The target was a metal-binding protein from Photobacterium, or possibly one domain of it. Its site centered on a helical stretch bearing polar and hydrophobic side chains, flanked by a loop and a short strand. The binder was an antibody Fv, with heavy (HC) and light (LC) chains each numbered sequentially. All structures and changes in binding came from computation, not experiment.

Target sequence: MNTFHAHDILNLLIESDTPYTLATLKTEVVDKFGADATFYTCKLKDLSIEQLLQFFVEKNKVTINDDIVTANIANMCHH

Starting design: VH: EVQLQESGPGLVKPGGSLSLSCAASGFTSNNYIMSWVRQTPERGLEWVAYIFEVLGTSYAPSTVKGRFTVSRDNAKNTLYLQMNSLTSEDTAVYYCAAREFKYGPIPDYWGQGTLVTVSS VL: DIQMTQSPASLSASVGDRVTITCRASENIDDDLAWYQQKPGKSPKLLVYNADSLEEGVPSRFSGSGSGTDFSLTISSLQPEDFATYYCQHVELTTHTFGSGTKLEIK

Predicted starting complex, target first:
Amino acid sequence: MNTFHAHDILNLLIESDTPYTLATLKTEVVDKFGADATFYTCKLKDLSIEQLLQFFVEKNKVTINDDIVTANIANMCHH
Amino acid sequence: EVQLQESGPGLVKPGGSLSLSCAASGFTSNNYIMSWVRQTPERGLEWVAYIFEVLGTSYAPSTVKGRFTVSRDNAKNTLYLQMNSLTSEDTAVYYCAAREFKYGPIPDYWGQGTLVTVSS
Amino acid sequence: DIQMTQSPASLSASVGDRVTITCRASENIDDDLAWYQQKPGKSPKLLVYNADSLEEGVPSRFSGSGSGTDFSLTISSLQPEDFATYYCQHVELTTHTFGSGTKLEIK
């Protein structure tokens, strides 16, 4: 199976002791999930990592600032 | 603030090509999309492309996909729309627009629009 | 493709009137809907996002409601500056489809 739930990426961000850049996150995603991995949400499927990150930014689940990707923990507690 | 300015108006023959540009200034982050939206009295507003700045992801509707390409020059903070294989149905006012994603409100910005005429 | 059906196409009303404009999506779009105002000769302006969230600086007489397929924009007491064309827009990751517009004119 080469498709994964979007929450797997949020968990990766939350569980990291060091911040990811876009580049290091993309490398880790390839290492963990494979180069051809796709992601899904409740309504969206077949997302690339870039499309998933855009979805997260638009829903305030992730902030990208100065190339640093950060999960917004407050929004996660609200479901 | 944020300001958007489209290139000047264009006149092109059917089958031809035209490139529009939009100079942007005043953004404080990379968490925004930039869009091209066109308008005619008959069809109203129609999105034709957008790009998410920080990720470089871009999208276009099927009506223009393959003919129109959106791109960005990071050094000049300029959005481009390359339009090929133009027909009279592409005649419209073209707006450059942006939407910034902040926690809370989602600020919205528009240029003044530029007329593109496709005519023999 | 999702289609956005906006009604009425035009509407005449007087200052002080309560006006409601509707937008119907061809399939469920949850709350992924925005409302825009456009005055003659001007660029569009965002009023409402996520169906019912008012954009910063928009007067409280504007309100959005609805979810799923049926949405409305209400102006509780029309002011002279509210005579304009209003557009709904379905906004999600890959699609930014506008409705056909509702022209609101002075009676």
């Amino acid at each position: 199976m080469n498709t994964f739930h979007a929450h797997d990426i949020l968990n990766l961000l939350i569980e990291s002791d060091t911040p990811y850049t876009l580049a290091t996150l993309k490398t880790e995603v390839v290492d963990k999930f494979g180069a051809d991995a796709t992601f899904y949400t409740c309504k969206l499927k077949d997302l690339s990592i870039e499309q998933l990150l855009q979805f997260f930014v638009e829903k305030n689940k992730v902030t990208i600032n100065d190339d640093i990707v950060t999960a917004n923990i407050a929004n996660m507690c609200h479901h | 603030e944020v300001q958007l300015q489209e290139s000047g108006p264009g006149l092109v023959k059917p089958g031809g090509s035209l490139s529009l540009s939009c100079a942007a200034s005043g953004f404080t982050s990379n968490n925004y999309i930039m869009s091209w939206v066109r308008q005619t009295p008959e069809r109203g507003l129609e999105w034709v492309a957008y790009i998410f700045e920080v990720l470089g992801t871009s999208y276009a509707p099927s009506t223009v996909k393959g003919r129109f390409t959106v791109s960005r020059d990071n050094a000049k903070n300029t959005l481009y729309l390359q339009m090929n294989s133009l027909t009279s149905e592409d005649t419209a006012v073209y707006y450059c627009a942006a939407r910034e994603f902040k926690y809370g409100p989602i600020p919205d910005y528009w240029g003044q629009g530029t007329l593109v005429t496709v005519s023999s | 493709d999702i289609q956005m059906t906006q009604s009425p196409a035009s509407l005449s009303a007087s200052v002080g009137d309560r006006v409601t404009i509707t937008c119907r999506a061809s399939e469920n779009i949850d709350d992924d809907l925005a409302w825009y105002q456009q005055k003659p000769g001007k660029s569009p302006k965002l009023l409402v996002y996520n169906a019912d969230s008012l954009e910063e600086g928009v007067p409280s007489r504007f309100s959005g409601s609805g979810s799923g397929t049926d949405f409305s924009l209400t102006i509780s007491s029309l002011q002279p500056e509210d005579f304009a064309t209003y557009y709904c827009q379905h906004v999600e990751l890959t699609t930014h489809t506008f409705g056909s517009g509702t022209k609101l004119e002075i009676k």

Below, binder residues carry HC or LC, and unprefixed residues belong to the target. In the starting model, the second HC loop (CDR-H2) gathered around Q54 and reached V57 and I64. HC F101 lay against E58, LC L93 touched L44, Q51 and Q54, and LC D32 paired with K59.

## Mutant 1

Changing Y to L at HC position 50 produced weaker predicted binding. This CDR-H2 tyrosine had hydrogen-bonded to Q54, which a leucine side chain cannot do. The mutant could not be docked with confidence, so the missing bond was only an inferred cause. HC Y50 was retained.

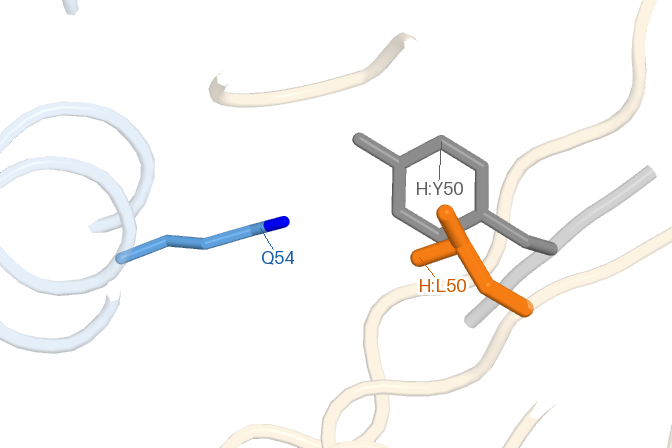
Y to L at HC 50 beside target Q54, with the old side chain gray, the new one orange and target residues blue. Only one of the repeated predictions is pictured each time, with dashes for its possible hydrogen bonds; the text goes by what most predictions agree on, which may be fewer bonds.

## Mutant 2

Compared with the best design so far, the binder carrying L to F at HC position 55 and T to R at HC position 57 showed a large loss of predicted affinity. HC L55 had nestled among L22, L53, Q54 and I64, while HC T57 touched E50 and hydrogen-bonded to Q54. No reliable pose emerged. Either bulkier replacement may have crowded this snug region, and neither was kept.

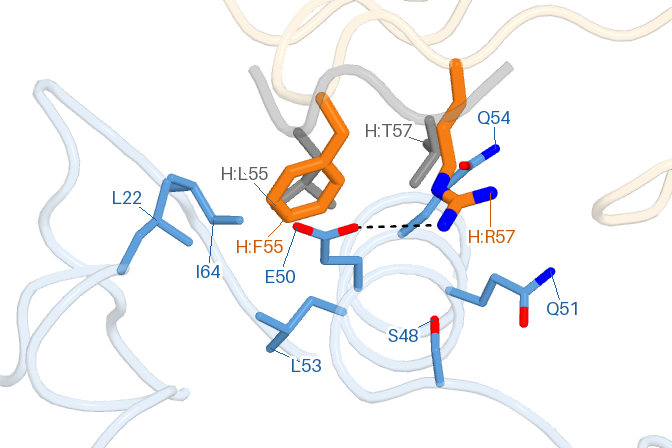
L to F at HC 55 and T to R at HC 57, with target L22, E50, L53, Q54 and I64.

## Mutant 3

Substituting N to S at HC position 31, T to E at HC position 57 and Y to F at HC position 59 sharply reduced predicted affinity. HC N31 had hydrogen-bonded to the I64 backbone, and the HC T57 and HC Y59 side chains to Q54. The new pose was uncertain. Removing those hydroxyls, or placing a negative charge near E50, could explain the result. The set was discarded.

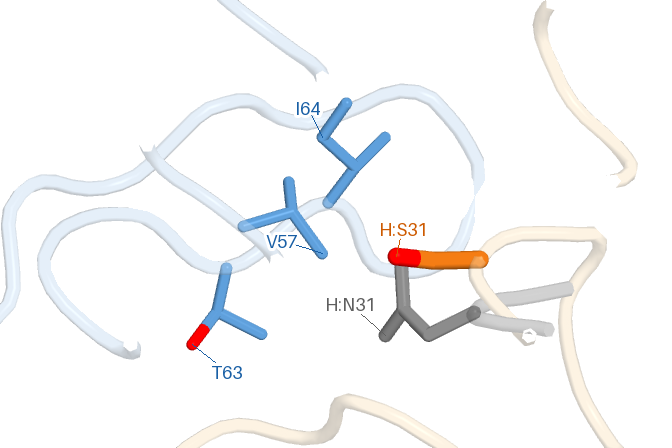
N to S at HC 31, with target V57, T63 and I64.

## Mutant 4

The model suggested that N to S at HC position 30 enhanced recognition of the target. The asparagine, in CDR-H1, had made no steady contact, whereas serine just grazed I64. A smaller polar residue may have sat more easily beside the target strand, although so faint a contact explained little. This became the best design so far.

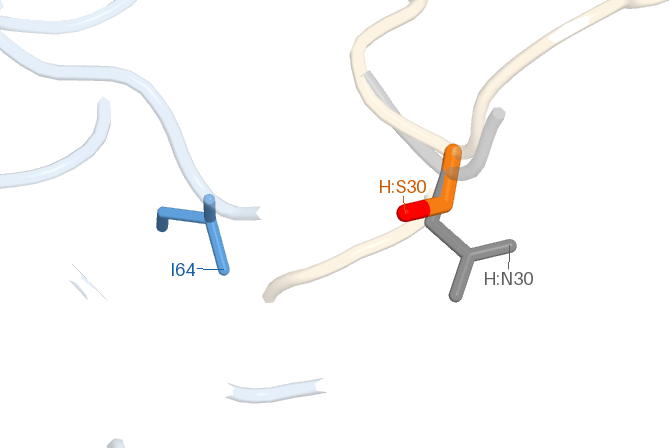
N to S at HC 30, with target I64.

## Mutant 5

Together, Y to I at HC position 59 and L to A at LC position 93 gave much weaker predicted binding. HC Y59 had packed against Q54 and hydrogen-bonded to it, and LC L93, in CDR-L3, had covered Q51 and Q54. With no dependable pose, the loss of support around Q54 remained a plausible explanation only. Both substitutions were dropped.

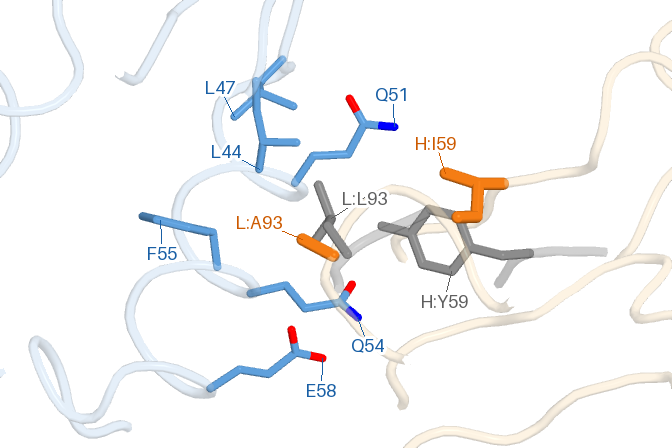
L to A at LC 93 and Y to I at HC 59, with target L44, L47, Q51, Q54 and F55.

## Mutant 6

Relative to the best design so far, the binder with I to L at LC position 29 and L to E at LC position 93 showed a steep fall in computed affinity. LC I29 had no steady target contact, but LC L93 had rested on Q51 and Q54. The complex was not modelled confidently. A charge may have been unwelcome where leucine had packed, though the CDR-L1 substitution could also have contributed. Neither was adopted.

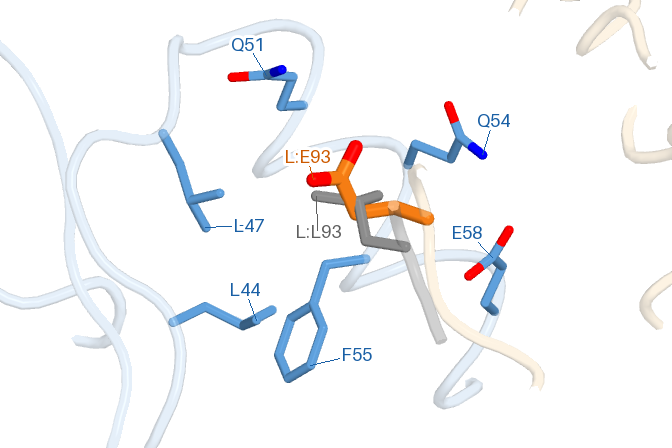
L to E at LC 93, with target L44, L47, Q51, Q54 and F55.

## Mutant 7

The substitutions F to S at HC position 52 and F to H at HC position 101 greatly reduced predicted affinity. HC F52 had lain across Q54 and V57, and HC F101, in CDR-H3, against E58. No trustworthy pose was found, but the smaller, more polar replacements presumably covered the helix less well. Both phenylalanines stayed.

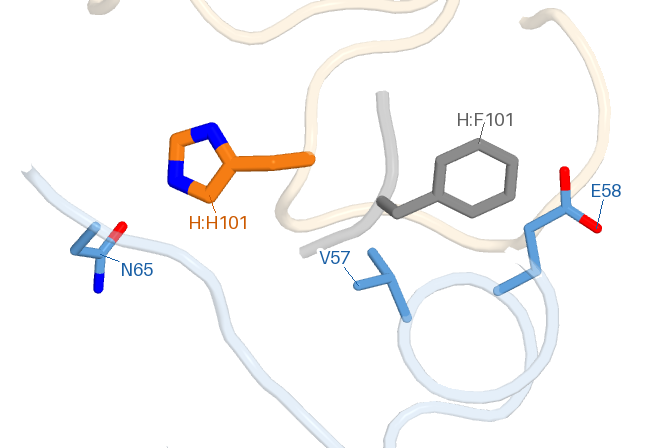
F to H at HC 101, laid onto the earlier design's pose, with target V57, E58 and N65.

## Mutant 8

The model indicated that F to L at HC position 52, with I to T at LC position 29, severely hindered recognition. Leucine kept the hydrophobic character but lacked the flat ring that had covered Q54 and V57. The pose was again unresolved, and threonine might separately have unsettled CDR-L1 from a position without steady target contact. The pair was set aside.

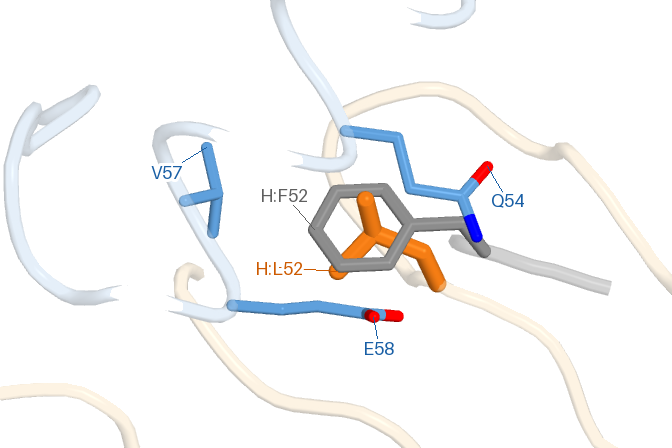
F to L at HC 52, with target Q54, V57 and E58.

## Mutant 9

Combining S to I at HC position 30 with L to N at LC position 93 yielded far weaker predicted binding. HC I30 packed against I64, which serine had only brushed. LC N93 hydrogen-bonded to the Q51 backbone and, through its own backbone, to Q54, but no longer packed on Q51. The added bonds may not have repaid the loss of leucine's hydrophobic surface, although the two substitutions were not separated. Neither was carried forward.

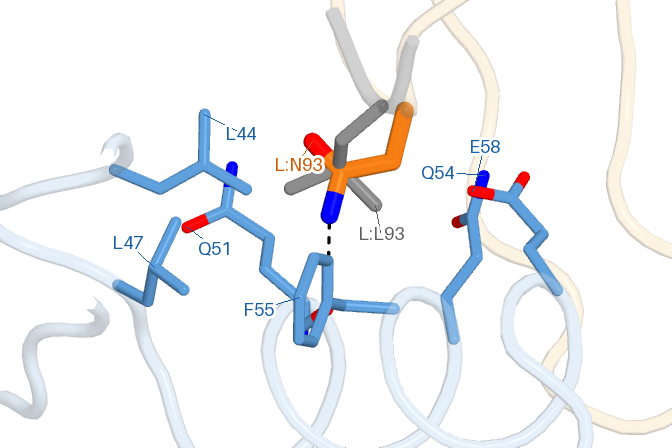
L to N at LC 93, with target L44, L47, Q51, Q54 and F55.

## Mutant 10

Against the best design so far, the binder carrying F to L at HC position 101, D to N at LC position 31 and D to R at LC position 32 lost predicted affinity. HC L101 still touched E58 and also reached V57, while LC position 31 had no steady contact either way. LC D32 had formed salt bridges with K43 and K59; arginine instead put a positive charge near K59, and LC D30 lost contact with K43. Charge reversal seemed the likeliest cause, and the set was not kept.

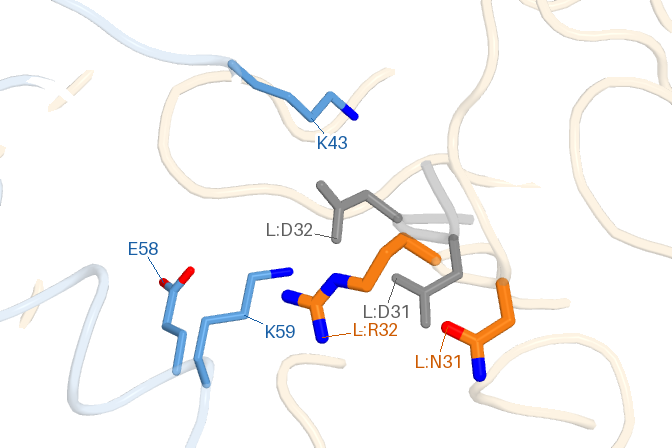
D to R at LC 32 and D to N at LC 31, with target K43, E58 and K59.

## Mutant 11

The substitutions Y to F at HC position 50, F to D at HC position 52 and D to Y at LC position 30 strongly reduced computed affinity. They removed a hydroxyl bonded to Q54, a ring covering Q54 and V57, and an acidic residue against K43. Any of these could have mattered, and the mutant had no credible pose to distinguish them. All were discarded.

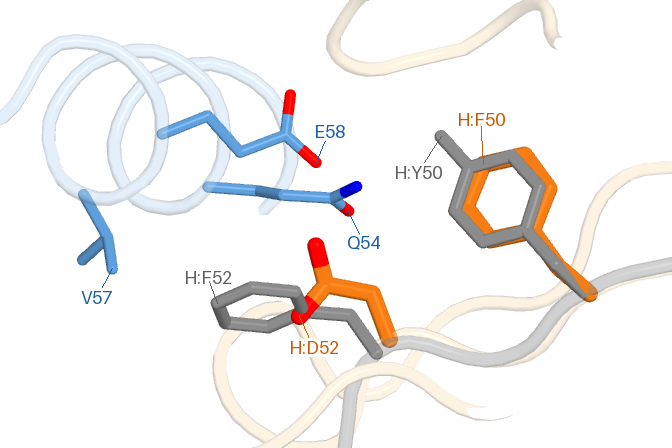
F to D at HC 52 and Y to F at HC 50, laid onto the earlier design's pose, with target Q54, V57 and E58.

## Mutant 12

The model suggested that N to D at HC position 31, with T to S at LC position 95, improved recognition. HC D31 preserved the V57 contact and the hydrogen bond to the I64 backbone, and now also packed on I64. HC S30 gained a bond to that backbone, and HC F101 reached V57. LC position 95 made no steady contact before or after. Better seating of CDR-H1 against the strand was a reasonable inference, though aspartate was not tested alone. Both substitutions were carried forward.

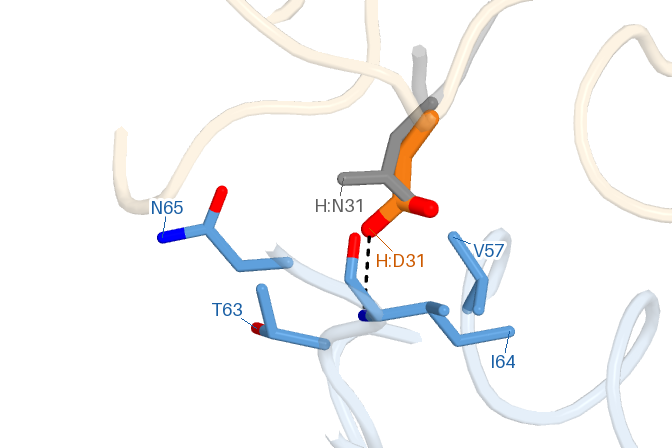
N to D at HC 31, with target V57, T63, I64 and N65.

## Mutant 13

Changing M to L at HC position 34, S to T at HC position 58 and P to E at HC position 105 produced tighter predicted binding. None of these positions, spread over the HC loops, steadily touched the target in either form. However, HC T57 gained packing on Q51, and LC L93 on L47, hinting at an indirect adjustment of fit. This became the best design so far.

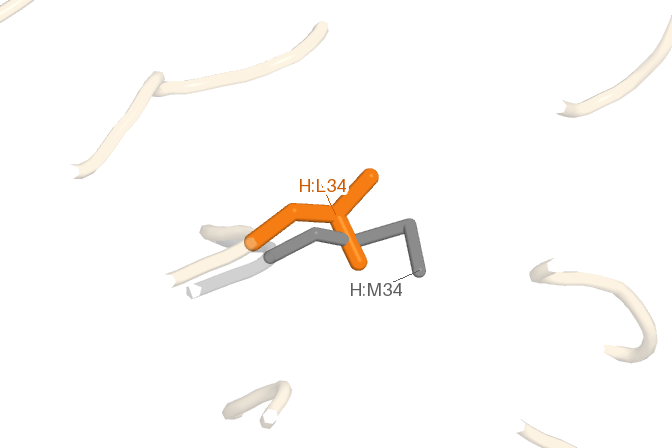
M to L at HC 34, with no target residue close enough to be drawn.

## Mutant 14

In comparison to the best design so far, the binder with Y to V at HC position 32, K to L at HC position 102 and T to G at LC position 94 showed lower predicted affinity. These positions made no steady contact before or after. HC I33 gained packing on E58, but HC Y50 lost its bond to Q54, HC L55 left L53, and HC T57 left E50. Altered loop support may have loosened the fit of CDR-H2. The set was dropped.

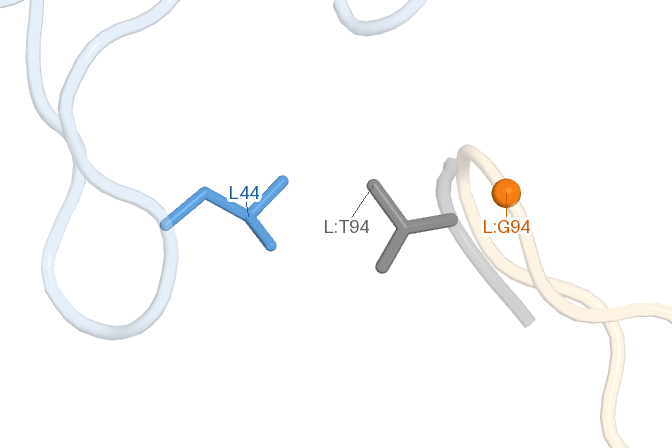
T to G at LC 94, with target L44.

## Mutant 15

The substitutions I to G at HC position 33, E to V at HC position 53 and P to R at HC position 107 enhanced predicted affinity. HC I33 had skimmed Q54 and E58, whereas none of the new residues made steady contact. HC Y50 switched its hydrogen bond from Q54 to E58, HC F52 extended its packing to E58, and HC F101 lost V57. Glycine may have made room for this rearrangement, but its share was not isolated. All were kept.

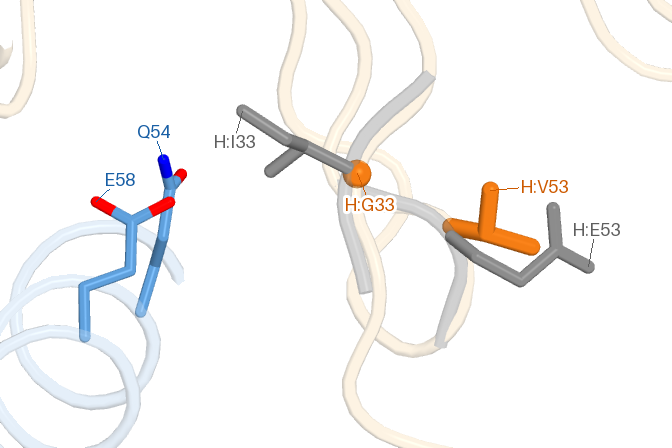
I to G at HC 33 and E to V at HC 53, with target Q54 and E58.

## The resulting design

Mutant 15 was the overall best, combining the substitutions of mutants 4, 12, 13 and 15. Its interface was modelled with confidence, and its predicted binding was far stronger than at the start.

Final design: VH: EVQLQESGPGLVKPGGSLSLSCAASGFTSSDYGLSWVRQTPERGLEWVAYIFVVLGTTYAPSTVKGRFTVSRDNAKNTLYLQMNSLTSEDTAVYYCAAREFKYGEIRDYWGQGTLVTVSS VL: DIQMTQSPASLSASVGDRVTITCRASENIDDDLAWYQQKPGKSPKLLVYNADSLEEGVPSRFSGSGSGTDFSLTISSLQPEDFATYYCQHVELTSHTFGSGTKLEIK

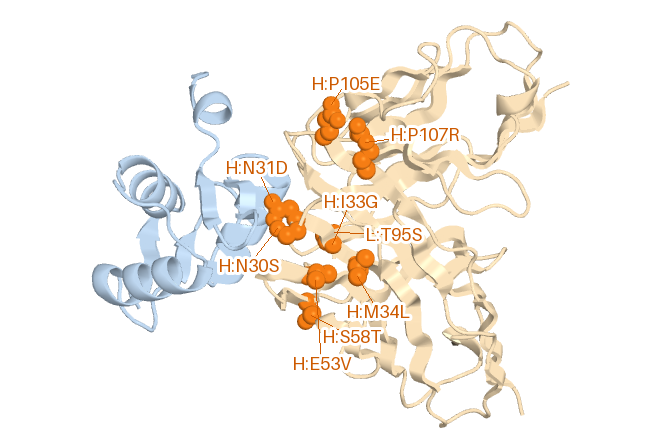
The final complex, with the target pale blue, the binder pale orange and side chains that differ from the start as orange spheres.

The predictions favored preserving the contacts around Q54, V57 and E58: tyrosines at HC 50 and 59 and threonine at HC 57 for hydrogen bonds, and phenylalanines at HC 52 and 101 for packing. They also favored leucine at HC 55, among L22, L53 and I64, and at LC 93, which finally spanned L44, L47, Q51, Q54 and F55. At the edges, they favored small hydrogen-bonding residues at HC 30 and 31 for the I64 backbone, and aspartates at LC 30 and 32 for K43 and K59.

Most of these preferences were inferred from combined substitutions, and the gains came from peripheral or supporting positions. The predictions argued against enlarging HC 55 and 57, stripping the hydroxyl or ring from HC 50 or 59, replacing the ring at HC 52, making LC 93 small or polar, and facing the target's lysines with a positive charge.